# Side-chain substitutions in a minibinder against a phage protein

The target, a phage protein or one domain of it: MKKNYRTAYNQLKKLGVTVYEDDDGFRISGEDNYPEVWADYYCEFGGTVLDDFGVNHKINDILEKQGLFAEWENTGVLGVAEL

The starting design, a minibinder of 67 residues: NYLERMIEYAENTIEMKIKDAKEIKKEIKKSSGKEREELIDLLIKTIGSIIRLQILLIELLEEFKNQ

Structure prediction before any mutation:
Amino acid sequence: MKKNYRTAYNQLKKLGVTVYEDDDGFRISGEDNYPEVWADYYCEFGGTVLDDFGVNHKINDILEKQGLFAEWENTGVLGVAEL
Amino acid sequence: NYLERMIEYAENTIEMKIKDAKEIKKEIKKSSGKEREELIDLLIKTIGSIIRLQILLIELLEEFKNQ
């Protein structure tokens, strides 16, 4: 896993976000939304904490700082890619 | 280009959610009672999300045009 991915992974894990390491990077769970809403594909929980994609701004801030972004792979998983 | 990436991501996410909405509609036809009510609520939220992403896509395209 590249250094910028590792840094983001560690920061998200410390924040309490469920993350899954793979060979090239990591994925973020879209199903761990209680008590704090992290990634809500169906936008069920709403509020100003999520962007228009249903991703918590705290996640976006951590990823952007490392030149990364999240994108939905399916209804329960966010992939992580480079900008 | 960051803007081009966000436009593509918005487009792909909209397409994904439209497919999901079609599947939810099929499940509604097979359902009844409380299950049907829950599926209808999910469809409404999915459609709401699609609308917001389409608005975002318009805003991104306007910004791209003005670059």
């Amino acid at each position: 896993m590249k250094k910028n991915y590792r840094t983001a992974y560690n920061q998200l894990k410390k924040l309490g976000v469920t993350v899954y390491e793979d060979d090239d990077g990591f994925r973020i769970s879209g199903e761990d939304n209680y008590p704090e809403v992290w990634a809500d594909y169906y936008c069920e929980f709403g509020g100003t904490v999520l962007d228009d994609f249903g991703v918590n701004h705290k996640i976006n801030d951590i990823l952007e700082k490392q030149g990364l972004f999240a994108e939905w792979e399916n209804t329960g998983v966010l992939g992580v890619a480079e900008l | 280009n960051y803007l081009e990436r966000m436009i593509e991501y918005a487009e792909n996410t909209i397409e994904m959610k439209i497919k999901d909405a079609k599947e939810i509609k099929k499940e509604i036809k097979k359902s009844s009672g409380k299950e049907r009510e829950e599926l209808i609520d999910l469809l409404i939220k999915t459609i709401g999300s699609i609308i917001r992403l389409q608005i975002l896509l318009i805003e991104l395209l306007e910004e791209f045009k003005n670059q």

All structures and effects on binding described here came from computational prediction, and none was measured in a laboratory.

The site combined target loops, bearing Y41 to E44, D52 and F53, with the strand residues F69 to N74. The binder's first helix ran from target E82 and L83, past the strand and F53, to Y41. Its second helix lay against the target loops. Each variant was compared with the running best, initially the starting design, and all substitutions were made in the binder.

## D20H

Introducing D20H was predicted to leave binding about the same. In the first helix, D20 had rested against target Y41 and hydrogen-bonded to it. Histidine kept both interactions and reached target T75, while binder S49 met target C43. The added contacts brought no evident advantage, and aspartate stayed.

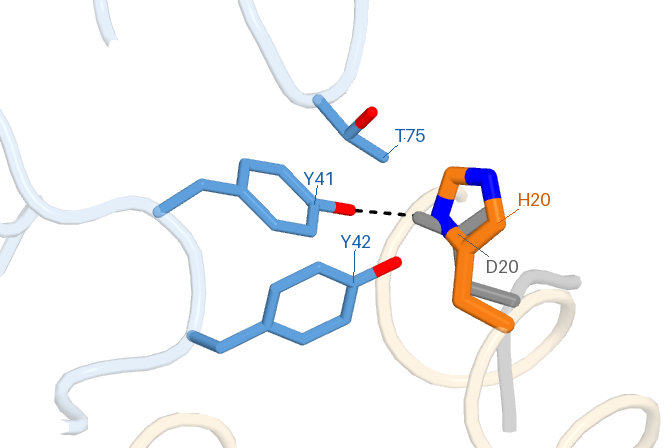
D20H beside target Y41, Y42 and T75, with the old side chain in gray, the new one in orange and target residues in blue. Each close-up shows one of several predicted models, with close polar atoms joined by dashes; some don't hold up in repeat predictions, and the text doesn't count them.

## M16F

The prediction for M16F was a loss of binding. Methionine in the first helix had lain against target Y41, W72 and N74, whereas phenylalanine only grazed Y41. Binder Y9 also lost its hydrogen bond to the target A70 backbone, and binder D20 its packing against Y41, although binder S49 reached target C43. A rigid ring probably could not follow the surface as the flexible methionine did, and M16 was kept.

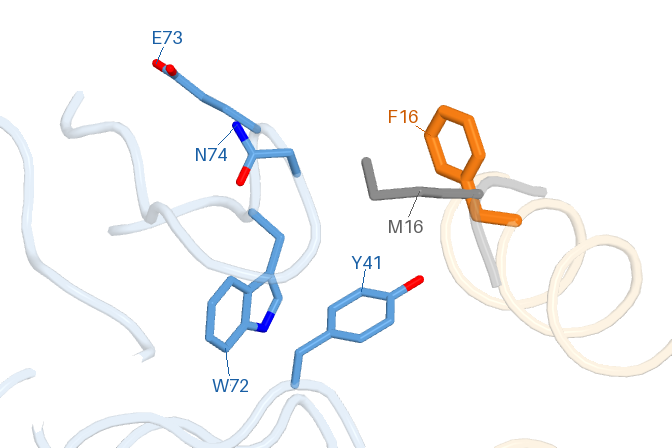
M16F with target Y41, W72, E73 and N74.

## T46A

With T46A, the binder underperformed the running best in the model. T46, in the second helix, had made only glancing contact with target Y42, and alanine made no lasting contact with the target. So small a change does not readily explain the loss. Threonine was retained.

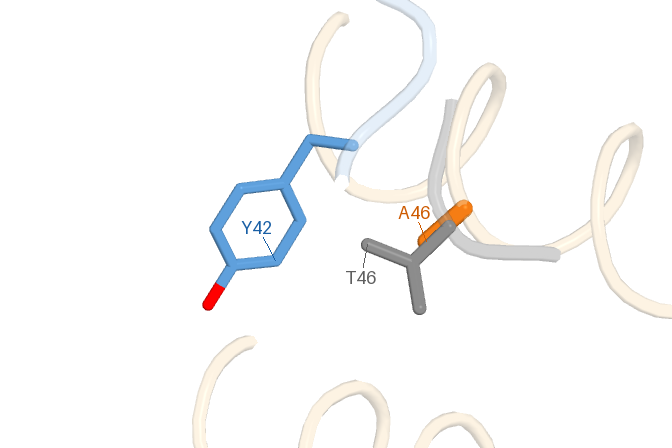
T46A near target Y42.

## D20A

Modelled with the target, the D20A variant appeared to be a far weaker binder and was set aside. Alanine removed the carboxylate from a residue that had hydrogen-bonded to target Y41 and leaned against it. The complex could not be placed reliably, so the new contacts were unknown, but the result suggested that a polar partner for Y41 mattered.

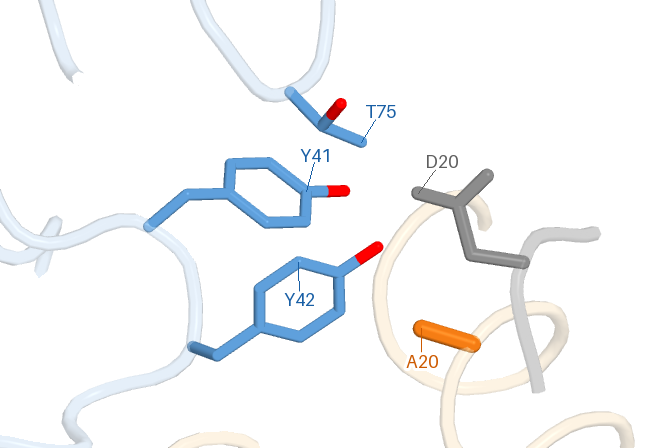
D20A with target Y41, Y42 and T75.

## D20T

Adding D20T was expected to tighten binding, and this variant became the running best. Threonine preserved the hydrogen bond and packing with target Y41 and also met target Y42. Binder M16 gained a hydrogen bond from its backbone to Y41 and a contact with target E73, and binder K45 reached target C43. Threonine carries a hydroxyl beside a methyl group, a compact pairing that plausibly suited both the polar tips and the rings of tyrosines.

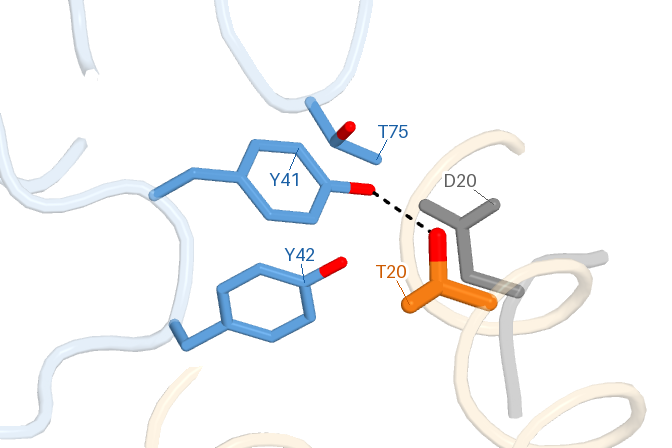
D20T with target Y41, Y42 and T75.

## K45Y

For K45Y, the computed verdict was no change in binding. K45, in the second helix, had touched target C43 and E44 and hydrogen-bonded to the E44 backbone. Tyrosine kept only the packing against E44, and binder L42 lost its own contact with that residue. These interactions seemed dispensable, but without a gain the substitution was not adopted.

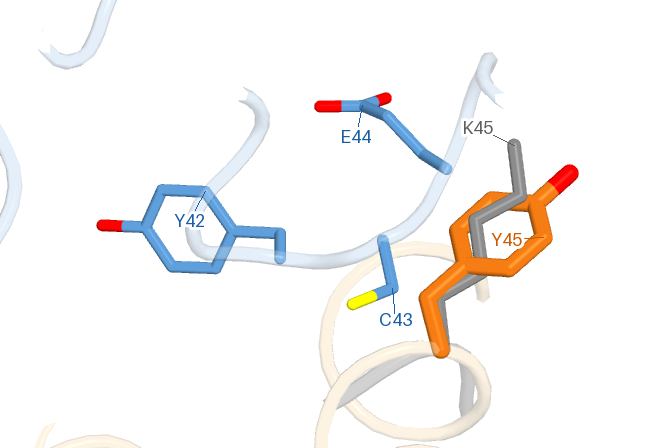
K45Y beside target Y42, C43 and E44.

## A10I

The A10I variant fell below the running best in predicted binding. Alanine and isoleucine at this first-helix position both lay against target F53, so the contacts alone did not explain the difference. The larger, branched side chain may have crowded a ring for which a methyl group was sufficient. A10 remained.

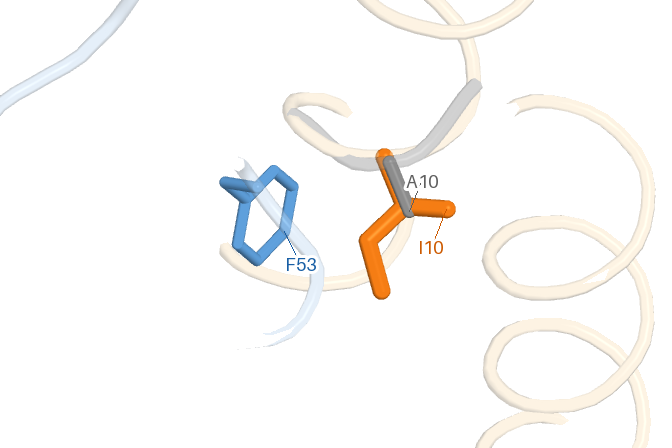
A10I next to target F53.

## L42M

In the modelled complex, L42M seemed to make no difference to binding. Leucine in the second helix had contacted target Y42 and E44, while methionine met only Y42, and binder K45 lost its hydrogen bond to the E44 backbone. Either hydrophobic side chain apparently served beside the tyrosine, and leucine was kept.

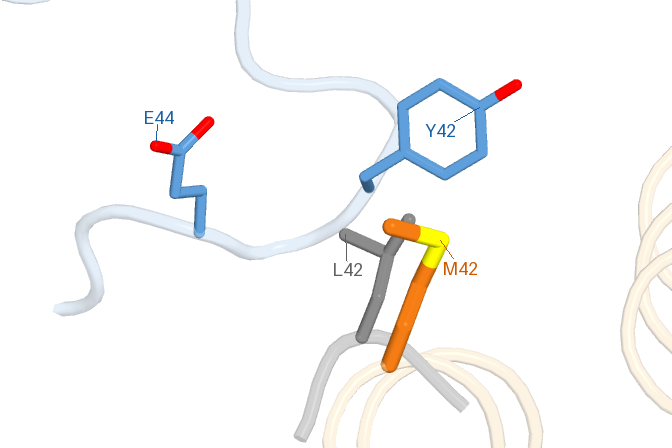
L42M with target Y42 and E44.

## M16F with T20 in place

Adding M16F to the binder that now carried T20 was predicted to weaken binding greatly. Methionine had contacted target Y41, W72, E73 and N74, with a hydrogen bond from its backbone to Y41. Phenylalanine retained only E73 and N74. Its poor showing in both backgrounds pointed to a mismatch of shape that hydrophobicity could not offset, and it was again discarded.

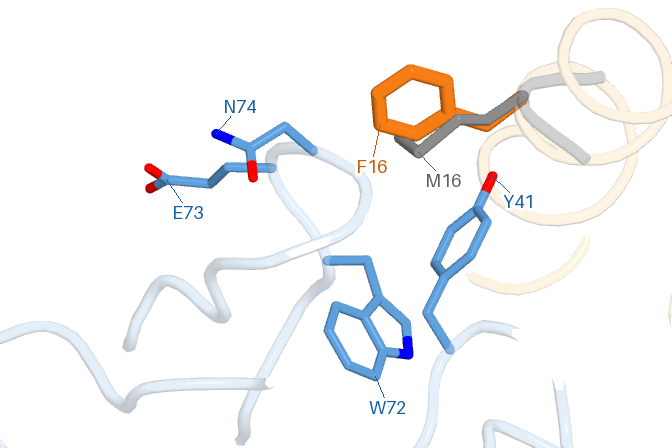
M16F with target Y41, W72, E73 and N74.

## Y9K

The prediction for Y9K was a large gain in binding, making D20T+Y9K the running best. Tyrosine in the first helix had rested against target F53 and E71 and hydrogen-bonded to the target A70 backbone. Lysine did the same and also reached target F69. Its flexible hydrocarbon stem and terminal amine may have fitted this surface better, with a positive charge that suited the nearby E71.

Neighbouring contacts shifted too and may have contributed. Binder N12 gained a hydrogen bond to target E71, binder R5 moved from target F69 to L83, and binder M6 moved from target F53 to F69. Binder K45 lost touch with target C43.

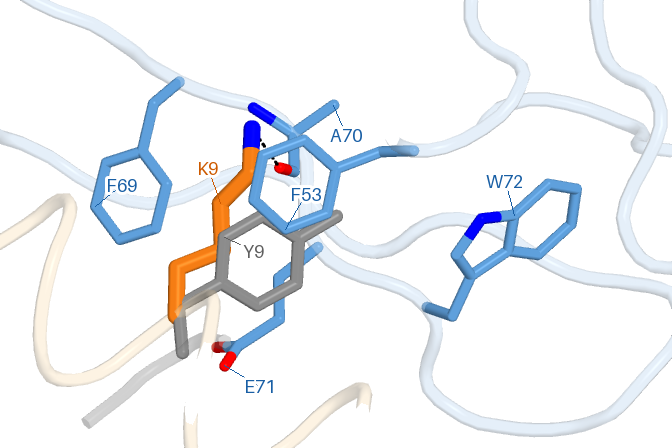
Y9K among target F53, F69, A70, E71 and W72.

## K45S

With K45S, the binder was computed to perform like the running best. Lysine had lain against target E44, whereas the short serine only brushed target Y42, C43 and E44. Together with K45Y, this suggested that little depended on the side chain here. The running best was unchanged.

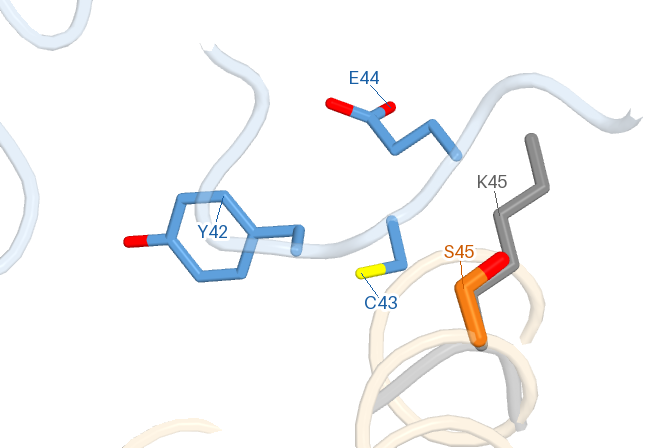
K45S beside target Y42, C43 and E44.

## F64Y

The modelled F64Y variant appeared neither stronger nor weaker as a binder. Neither ring, near the end of the second helix, kept up any contact with the target. The added hydroxyl presumably had no partner across the interface, and the substitution was dropped.

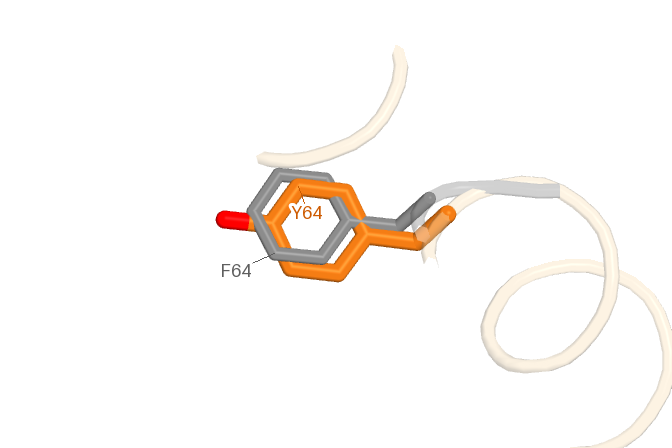
F64Y, with no target residue near enough to be drawn.

## I58V

Introducing I58V was expected to have little effect on binding. It shortened a second-helix side chain by one carbon, and neither residue engaged the target consistently. The binder seemed to tolerate this trimming away from the interface, but I58 stayed.

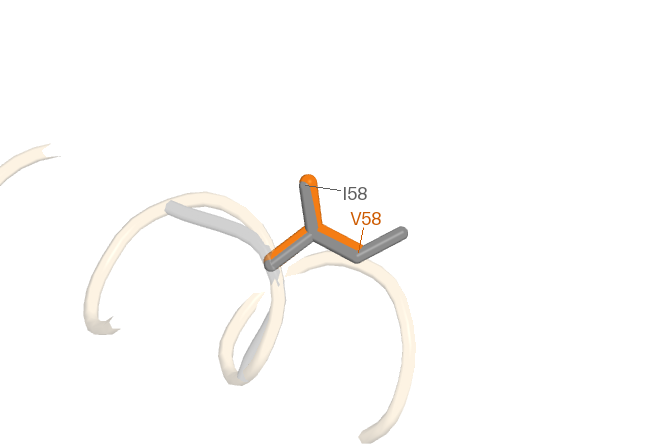
I58V, with no target residue close enough to show.

## E8R

The computed result for E8R was unchanged binding. Glutamate in the first helix had skimmed target E71, and arginine formed no persistent target contact, although binder R5 regained target F69. Reversing a charge near an acidic residue can create a salt bridge, but none appeared here, and E8 was retained.

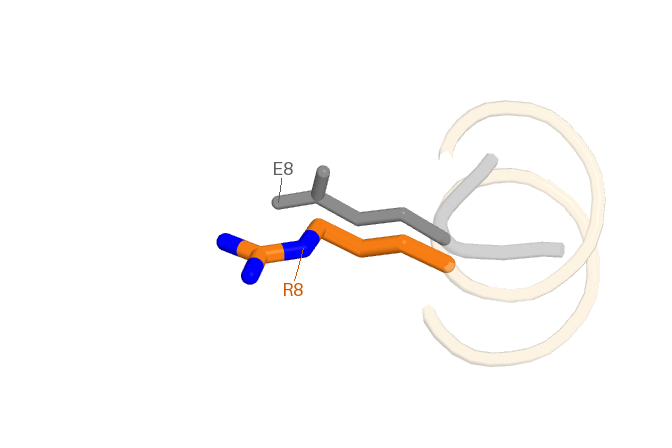
E8R, with no target residue within drawing distance.

## R52I

The R52I variant matched the running best in predicted binding. Arginine in the second helix had made marginal contact with target C43 and D52, while isoleucine settled against D52. A nonpolar group beside an acidic residue probably offered little benefit, and the substitution was not carried forward.

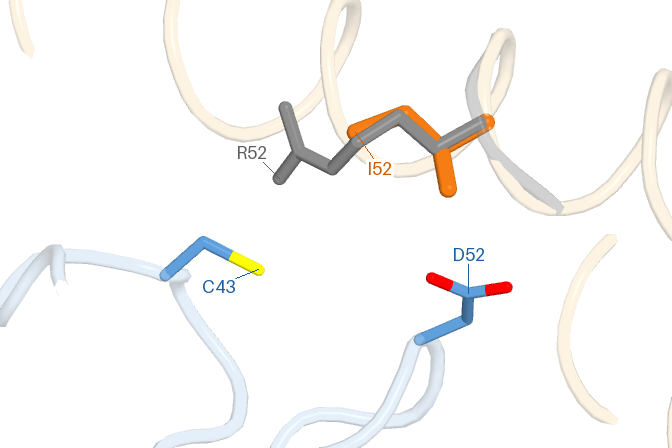
R52I near target C43 and D52.

## K17E

Modelled in the complex, K17E seemed to give a much weaker binder and was rejected. K17, in the first helix, had lain against target Y41 and hydrogen-bonded to its backbone. Glutamate still touched Y41 and hydrogen-bonded to it, but the backbone bond was gone. A carboxylate cannot replace lysine as a hydrogen-bond donor, and its charge may also have been unwelcome at this acidic site.

Binder Y2, M6 and K9 lost their contacts with target L83, F69 and E71, respectively. Binder N12 gained packing against E71, and binder K45 met target Y42 and formed a salt bridge with target E44, but these evidently did not compensate.

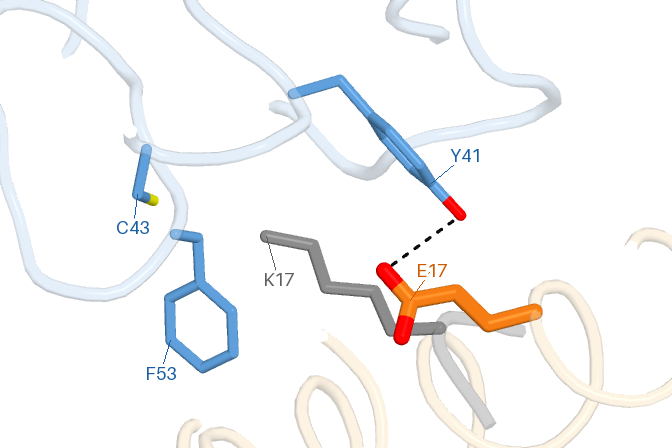
K17E with target Y41, C43 and F53.

## K17R

Adding K17R was predicted to weaken binding. Arginine preserved the positive charge, the packing against target Y41 and the bond to its backbone. It also added hydrogen bonds to the target F53 backbone and from its own backbone to Y41. The contacts therefore did not account for the loss, though the broad guanidinium group may have fitted less comfortably than an amine. K17 stayed.

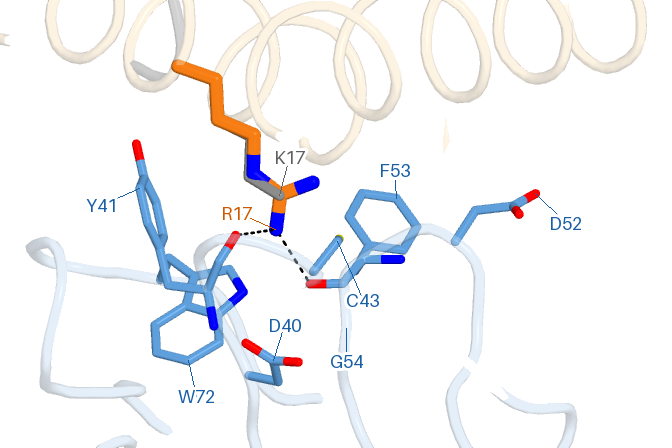
K17R among target residues including Y41, C43, D52, F53 and W72.

## M16R

With M16R, the binder was on a par with the running best in the model. Arginine kept methionine's contacts with target Y41, W72, E73 and N74 and added hydrogen bonds to the W72 and E73 backbones. Unlike phenylalanine, it has a long, flexible stem, which probably let it follow the same surface. With no gain, methionine was retained.

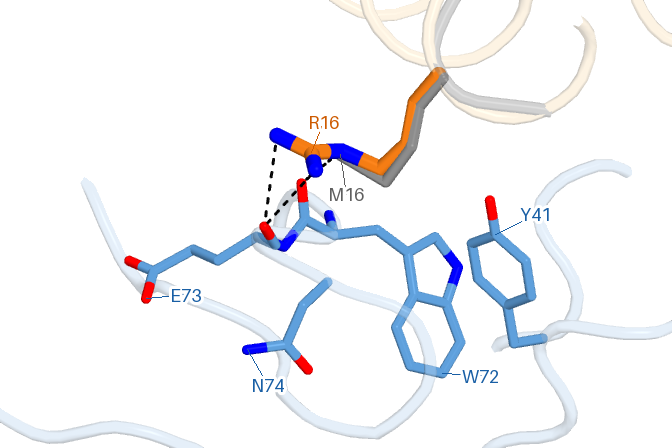
M16R with target Y41, W72, E73 and N74.

## Y9K+D20T

The best design overall carried Y9K+D20T. It was predicted to bind far better than the starting design, and its interface was modelled with confidence.

Its sequence: NYLERMIEKAENTIEMKIKTAKEIKKEIKKSSGKEREELIDLLIKTIGSIIRLQILLIELLEEFKNQ

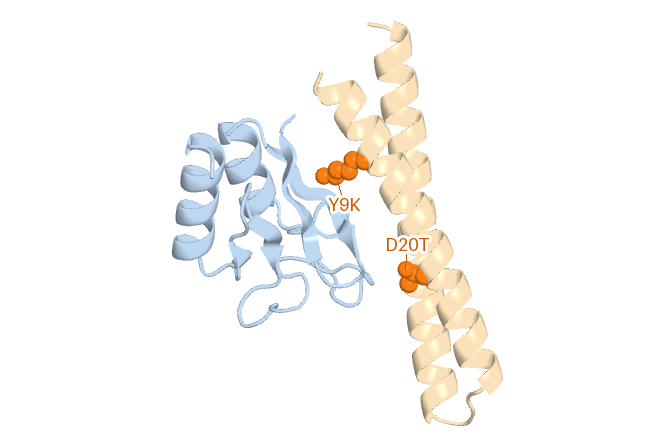
The whole final complex, with the target in pale blue, the binder in pale orange and the substituted K9 and T20 side chains as orange spheres.

## What the target asked of a binder

The predictions favored an interface carried mainly by the binder's first helix. Lysine was preferred to tyrosine at position 9, where it spanned target F53, F69 and E71 and bonded to the A70 backbone. Around target Y41, they favored a long, flexible side chain at binder position 16 (methionine or arginine), lysine at 17 and a hydrogen-bonding residue at 20, with threonine the best of those tried. Target F53 was also covered by binder A10, T13, L53 and L56. Only A10 among these was varied, and the smaller side chain was preferred.

In the binder's second helix, the substitutions tried at 42, 45, 52, 58 and 64 made little predicted difference, as did E8R in the first. The changes to avoid, by these predictions, were isoleucine at 10, phenylalanine at 16, arginine and especially glutamate at 17, and alanine at 46 or, more severely, at 20. Extra contacts alone did not ensure a computed gain, and the favored side chains appeared to be those that combined a suitable shape with the right polar group.